# Minibinder design review: an RNase H type-1 domain target

The target is an RNase H type-1 domain-containing protein from leotiomyceta, possibly a single domain of it. Its site is a largely hydrophobic surface of helices and strands with polar edges.

Target sequence: MVFTDGSFANNQDLSSQLGYLLVLVNESDYDTQGGKFHIRGNVIHWSSTKCKRVTRSVLASETYGMVSGVDIAIAIQTTLKMITERLGLPPIPLIVCTDSYSLYECLVKLGTTNEKRLMIDIMSLRQSYERREIAEIRWINGHDNPADAFTKATPNRALERFIDTNELSIRVEGSVQRAPE

Starting 94-residue minibinder: DKKLRRKIDKALFKSLKVLASGDPDALEKVEKILKKELGKDLKKVIKKIEKKAKKDKIVKKIYDLGQGEEKGLTSDEKVIDLIAFLLVAAMELN

Computed backbone of the complex, before any changes:
């Protein structure tokens, strides 16, 4: 599972900050009925970086944050598949979480953006989703997004709670799963 | 132990990244990662997994693979078995 976030013009020099958290977790089956899901597991990787590209919108910073996290997450998921196959275990699915409604809508509603620079990145993310490299995209509540700690000066407590307890409950605002092939 | 768990998670990520790159020296690099990141703590990890292996047949199989008890393994199979050991350590150590 990878949580992504982008912070538009929040740095002192007005640059954007990109962040992601890659976790290896088990998910509770009970939380979908309550609009929540519960995870238990470990942080395996994180990143907080200043965006090198000029950002002109919140959508751009969120998109660049997601691309950074998804690129690493797919490489790791593909490599984990080799290992789970050797163990006779089912593959570990990649689930991507964002708190950006605009980005979620672009990815699942096949919408376009006025920012032509983003269309390459949005189409790449859509392609990864269409190819089942991403099993699911979830729109989550921003106060429950642990990646917030990598992009904000005053973050929410989600990352702190996960590090302290190895558990986190996350409110879902929307999700899309496709029928199995 | 949060510090040990973090060391295991870091070693796992670095090893997965090496394998994902298609590096022909992946086994050597993964072995170096284990020494660098775990060092003296590797014995603690092996001991903790050994305790869990007494109760779980899947963990027992992975423990035996991590000890290198199978003969005739290729370099690719050895690196996958080392990373499988790290994966179980990351999953089983609370």

Binder helix 1 lies against target strand residues N42 to H45 and helical residues I72 to L80, while binder helices 4 and 5 cover target I83, R86 and L87. Every structure and outcome here is a computed prediction, not a laboratory measurement. Each mutant alters the incumbent, the best binder so far, and is compared with it.

## 1. S15→I/G68→K

Neither S15 in helix 1 nor loop residue G68 touches the target consistently. With these mutations, the complex is predicted to form less readily, so the incumbent stays. No reliable binding pose emerges. Contacts offer no explanation, though replacing a flexible glycine may strain the loop.

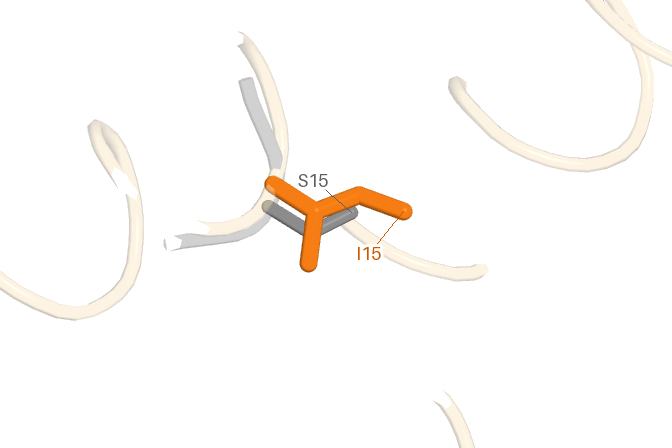
S15→I, with the old side chain gray and the new one orange; target residues, otherwise blue, are too distant to appear. Dashes in these pictures mark polar contacts in a single prediction; the text counts only contacts that most of the models share.

## 2. R5→I/D9→V

In helix 1, R5 hydrogen-bonds to target N166, and D9 rests against target N42 and I44. Incorporating the pair is expected to leave affinity about the same, and it is not kept. I5 only grazes N42, while V9 preserves the aspartate's packing, which may explain the tolerance.

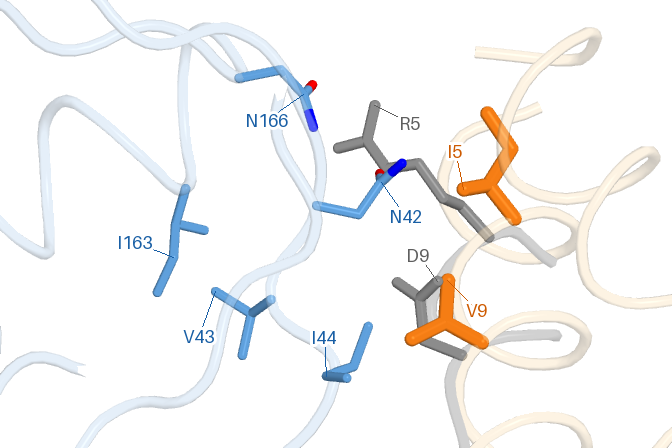
R5→I/D9→V beside target N42, I44 and N166.

## 3. D9→N/L16→K

D9 meets target N42 and I44, while L16, further along helix 1, nestles among target I76, T79 and L80. The prediction is poorer binding, and the incumbent stands. The mutant cannot be placed with confidence. Burying a charged lysine in a hydrophobic patch is a plausible cause, though neither mutation is tested alone.

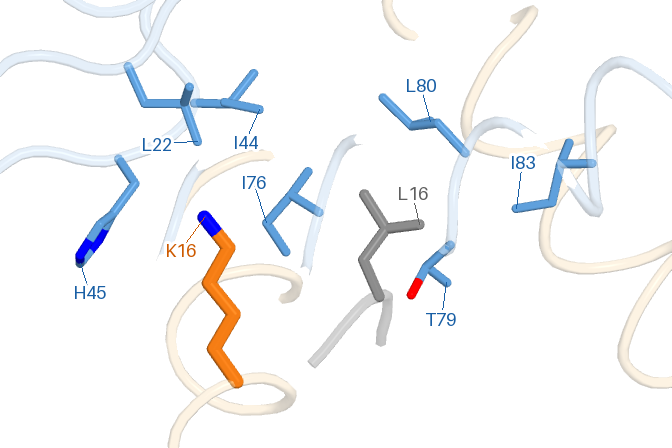
L16→K overlaid on the incumbent's pose, near target I76, T79 and L80.

## 4. K17→M/L19→H

In helix 1, K17 brushes target I76 and L19 leans on target T79. The pair is predicted to be highly beneficial for binding, and this mutant becomes the incumbent. M17 packs against target I72 and I76, while H19 hydrogen-bonds to T79 and reaches target M82. Added hydrophobic cover and a partner for the threonine hydroxyl may both contribute.

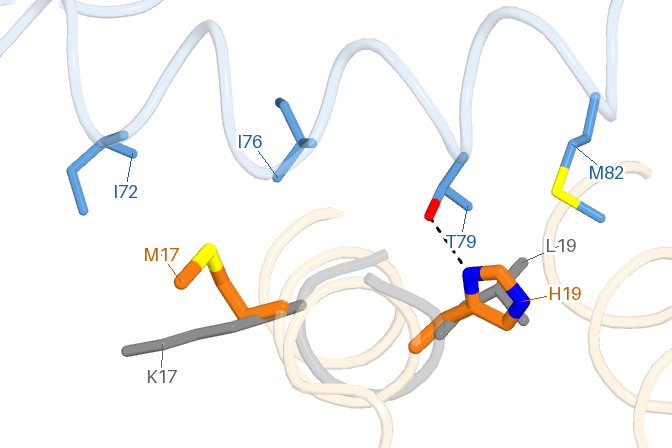
K17→M/L19→H with target I72, I76, T79 and M82.

## 5. I80→A

I80 in helix 5 sits against target M82 and I83. With alanine there, the complex is expected to form far less readily, so isoleucine stays. A80 retains M82 but loses I83, and the distant binder D9 loses target N42 and I44. Isoleucine's bulk probably helps seat the whole binder.

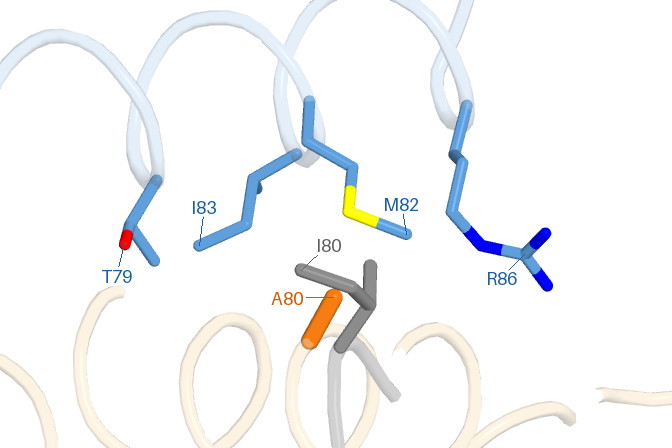
I80→A with target T79, M82, I83 and R86.

## 6. L16→F/M17→K

L16 contacts target I76, T79 and L80, and M17 covers target I72 and I76. Incorporating both mutations sharply reduces predicted affinity, and neither is kept. F16 trades L80 for target I44, while K17 makes no lasting contact. The ring may fit poorly, and lysine probably gives up useful hydrophobic cover.

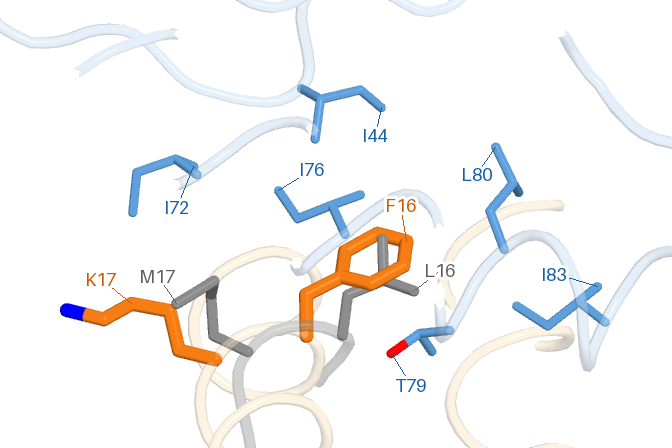
L16→F/M17→K among target I44, I72, I76, T79 and L80.

## 7. K61→W/D76→M

K61 in helix 4 hydrogen-bonds to the backbone of target R86, and D76 in helix 5 skims target M82. The bottom line is much poorer modelled binding, leaving the incumbent in place. W61 lies against target R86 and L87 without that bond, M76 has no stable contact, and binder I80 loses target I83. The bulky ring may unsettle nearby packing, but its effect is not isolated.

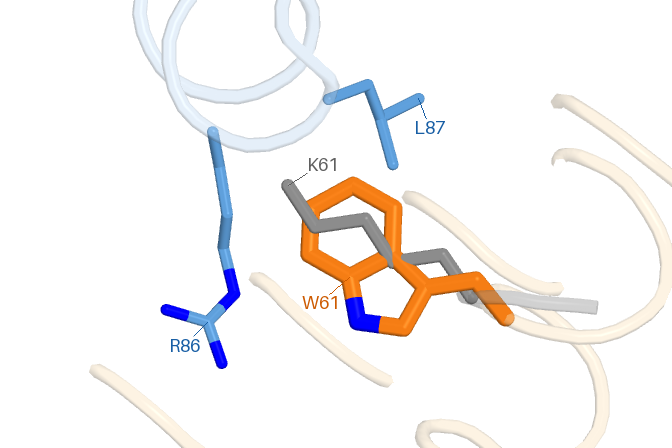
K61→W beside target R86 and L87.

## 8. E70→T/I80→Y

Loop residue E70 forms a salt bridge with target R86, and I80 touches target M82 and I83. The pair is predicted to be strongly detrimental to binding and is dropped. T70 loses the bridge, and Y80, like A80, keeps M82 but misses I83. Either loss could matter, and position 80 may depend on shape as well as size.

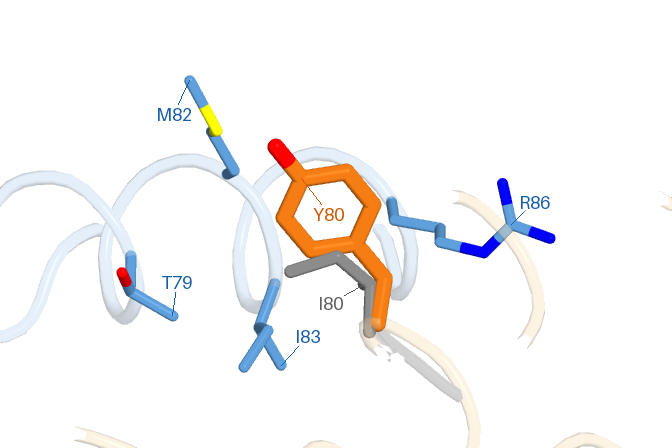
I80→Y with target T79, M82, I83 and R86.

## 9. R5→Q/K61→R

R5 hydrogen-bonds to target N166, and K61 to the backbone of target R86. With these mutations the complex is predicted to form more readily, and both carry forward. Q5 packs against and hydrogen-bonds to target N42, while binder K2 gains bonds to target N166 and the I163 backbone. R61 keeps the backbone bond despite R86's nearby positive charge. The rearranged polar contacts plausibly supply the gain.

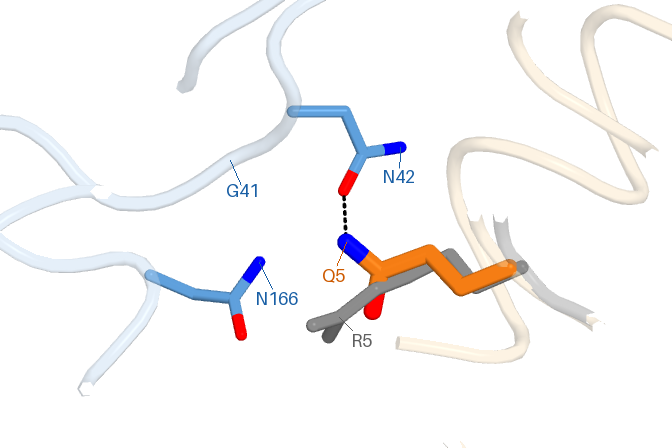
R5→Q near target G41, N42 and N166.

## 10. Q5→R/H19→L

Q5 bonds to target N42, while H19 bonds to target T79 and also touches M82. Restoring the starting residues greatly reduces computed affinity, so the incumbent holds. R5 returns to target N166, and L19 keeps the packing but cannot bond to the hydroxyl. This suggests that polar partners matter, without separating the two positions.

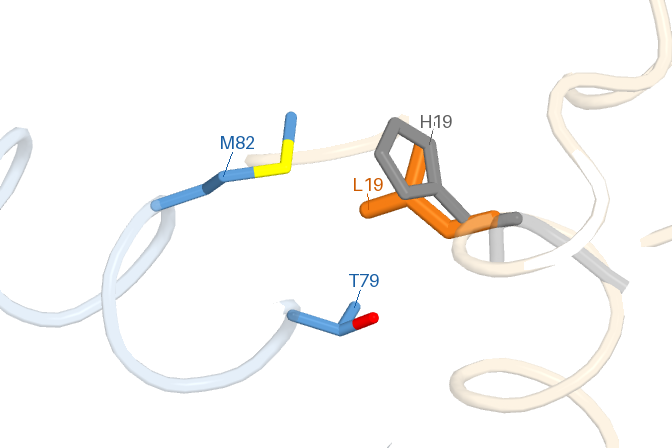
H19→L with target T79 and M82.

## 11. R61→K

R61 bonds to the backbone of target R86, close to its like charge. Predicted binding is essentially unaffected, and R61 remains. Lysine makes the same bond, so either side chain appears adequate. By inference, mutant 9 owes its gain mainly to R5→Q.

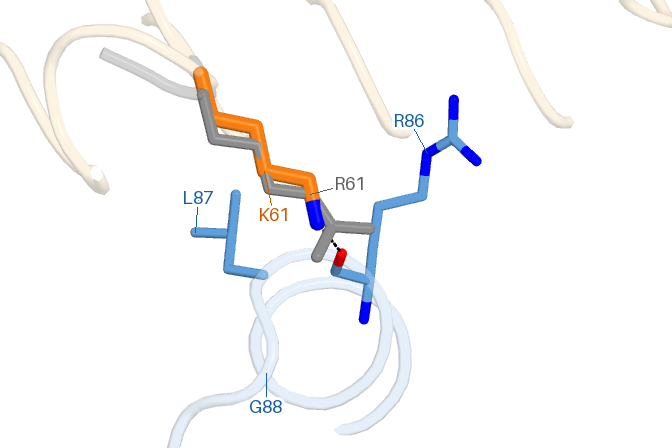
R61→K beside target R86, L87 and G88.

## 12. I62→A

I62 in helix 4 presses against target L87. The mutation is expected to benefit binding greatly and joins the incumbent. A62 hardly reaches L87, but binder V88 now meets it, binder L65 meets target R86, and binder A20 meets target I76. A smaller side chain probably lets the helices settle better, although some contacts disappear, including Q5's bond to target N42.

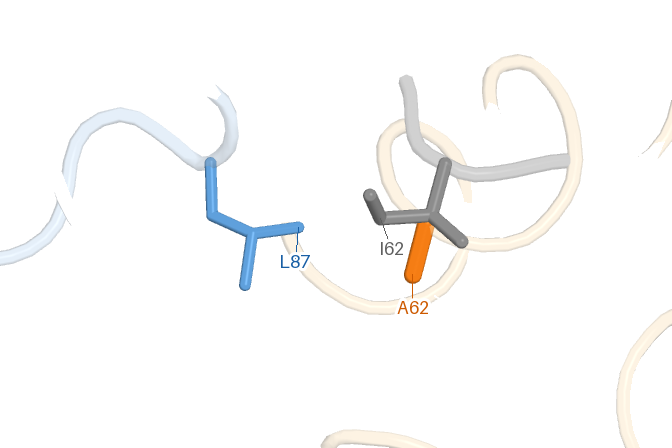
I62→A next to target L87.

## 13. D9→F

D9 touches and hydrogen-bonds to target N42. With phenylalanine, the modelled complex forms less readily, so aspartate stays. F9 still touches N42 but cannot bond to it, and the backbone of binder A90 also loses its bond there. A large ring seems to disturb this polar edge, where the smaller valine is tolerated in mutant 2.

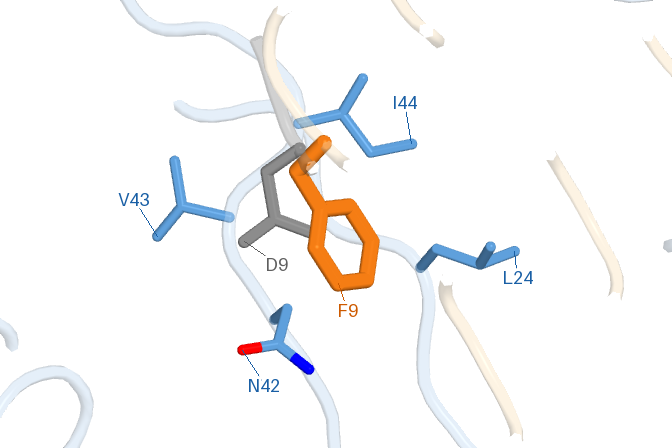
D9→F with target L24, N42, V43 and I44.

## 14. F13→L

F13 in helix 1 spans target L22, I44, H45 and I72. Incorporating leucine cuts predicted affinity steeply, and the mutant is set aside. L13 reaches only I44, and binder K2 loses its hydrogen bonds. The aromatic ring is probably needed to bridge the target's strands and helix.

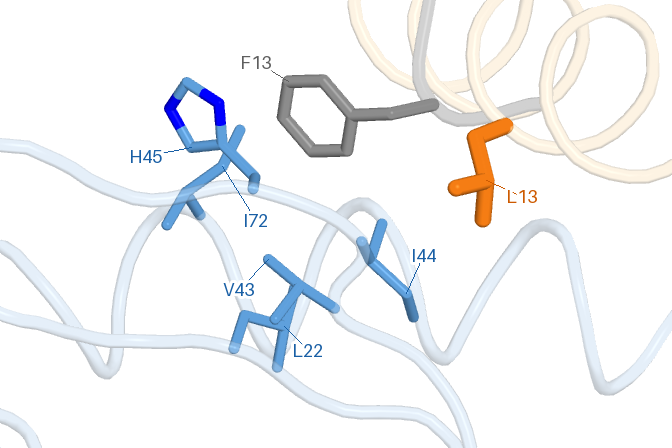
F13→L among target L22, I44, H45 and I72.

## 15. L65→F/D81→S

L65 in helix 4 rests on target R86, with which D81 in helix 5 forms a salt bridge. On balance, computed binding is about unchanged, and the incumbent stays. F65 touches R86 and target L87, while S81 hydrogen-bonds to R86. Extra packing may offset the lost charge pairing.

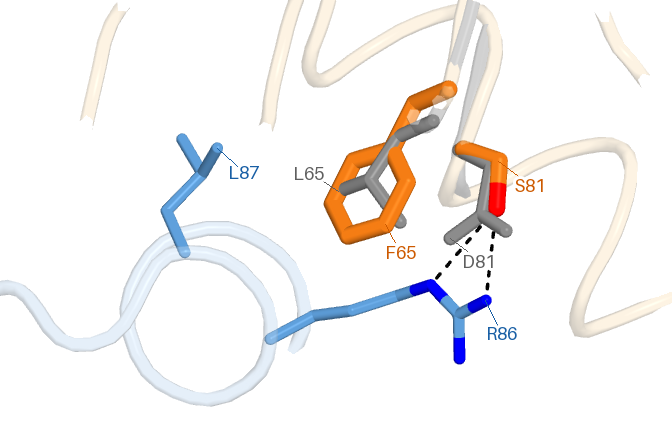
L65→F/D81→S beside target R86 and L87.

## What the target wants

Mutant 12 is the best overall, with far better predicted binding than the start and a confidently modelled interface. It carries R5→Q/K17→M/L19→H/K61→R/I62→A.

Final sequence: DKKLQRKIDKALFKSLMVHASGDPDALEKVEKILKKELGKDLKKVIKKIEKKAKKDKIVKRAYDLGQGEEKGLTSDEKVIDLIAFLLVAAMELN

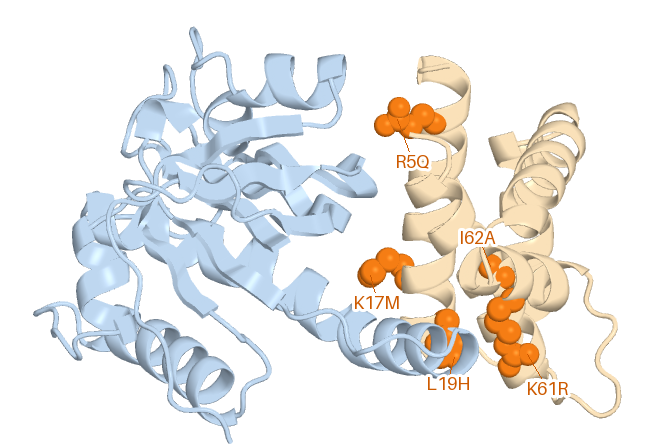
The final complex, with the target pale blue, the binder pale orange and side chains that differ from the start as orange spheres.

The predictions favor a closely fitted hydrophobic center. Single mutations support aromatic F13 between the target's strands and helix, branched I80 against target M82 and I83, and small A62 near target L87. Evidence from paired mutations favors aliphatic L16 and flexible M17 over target I76, and hydrogen-bonding H19 at target T79.

At the edges, the predictions favor polar partners: binder D9 for target N42, arginine or lysine at binder position 61 for the target R86 backbone, and probably acidic E70 for that arginine's charge. Q5 appears helpful, although its bond is absent from the final interface.

They disfavor shrinking binder positions 13 or 80 and placing bulk at 62 or a large ring at 9. Less certainly, because the mutations come in pairs, they also disfavor lysine at 16 or 17 and aromatic residues at 16, 61 or 80.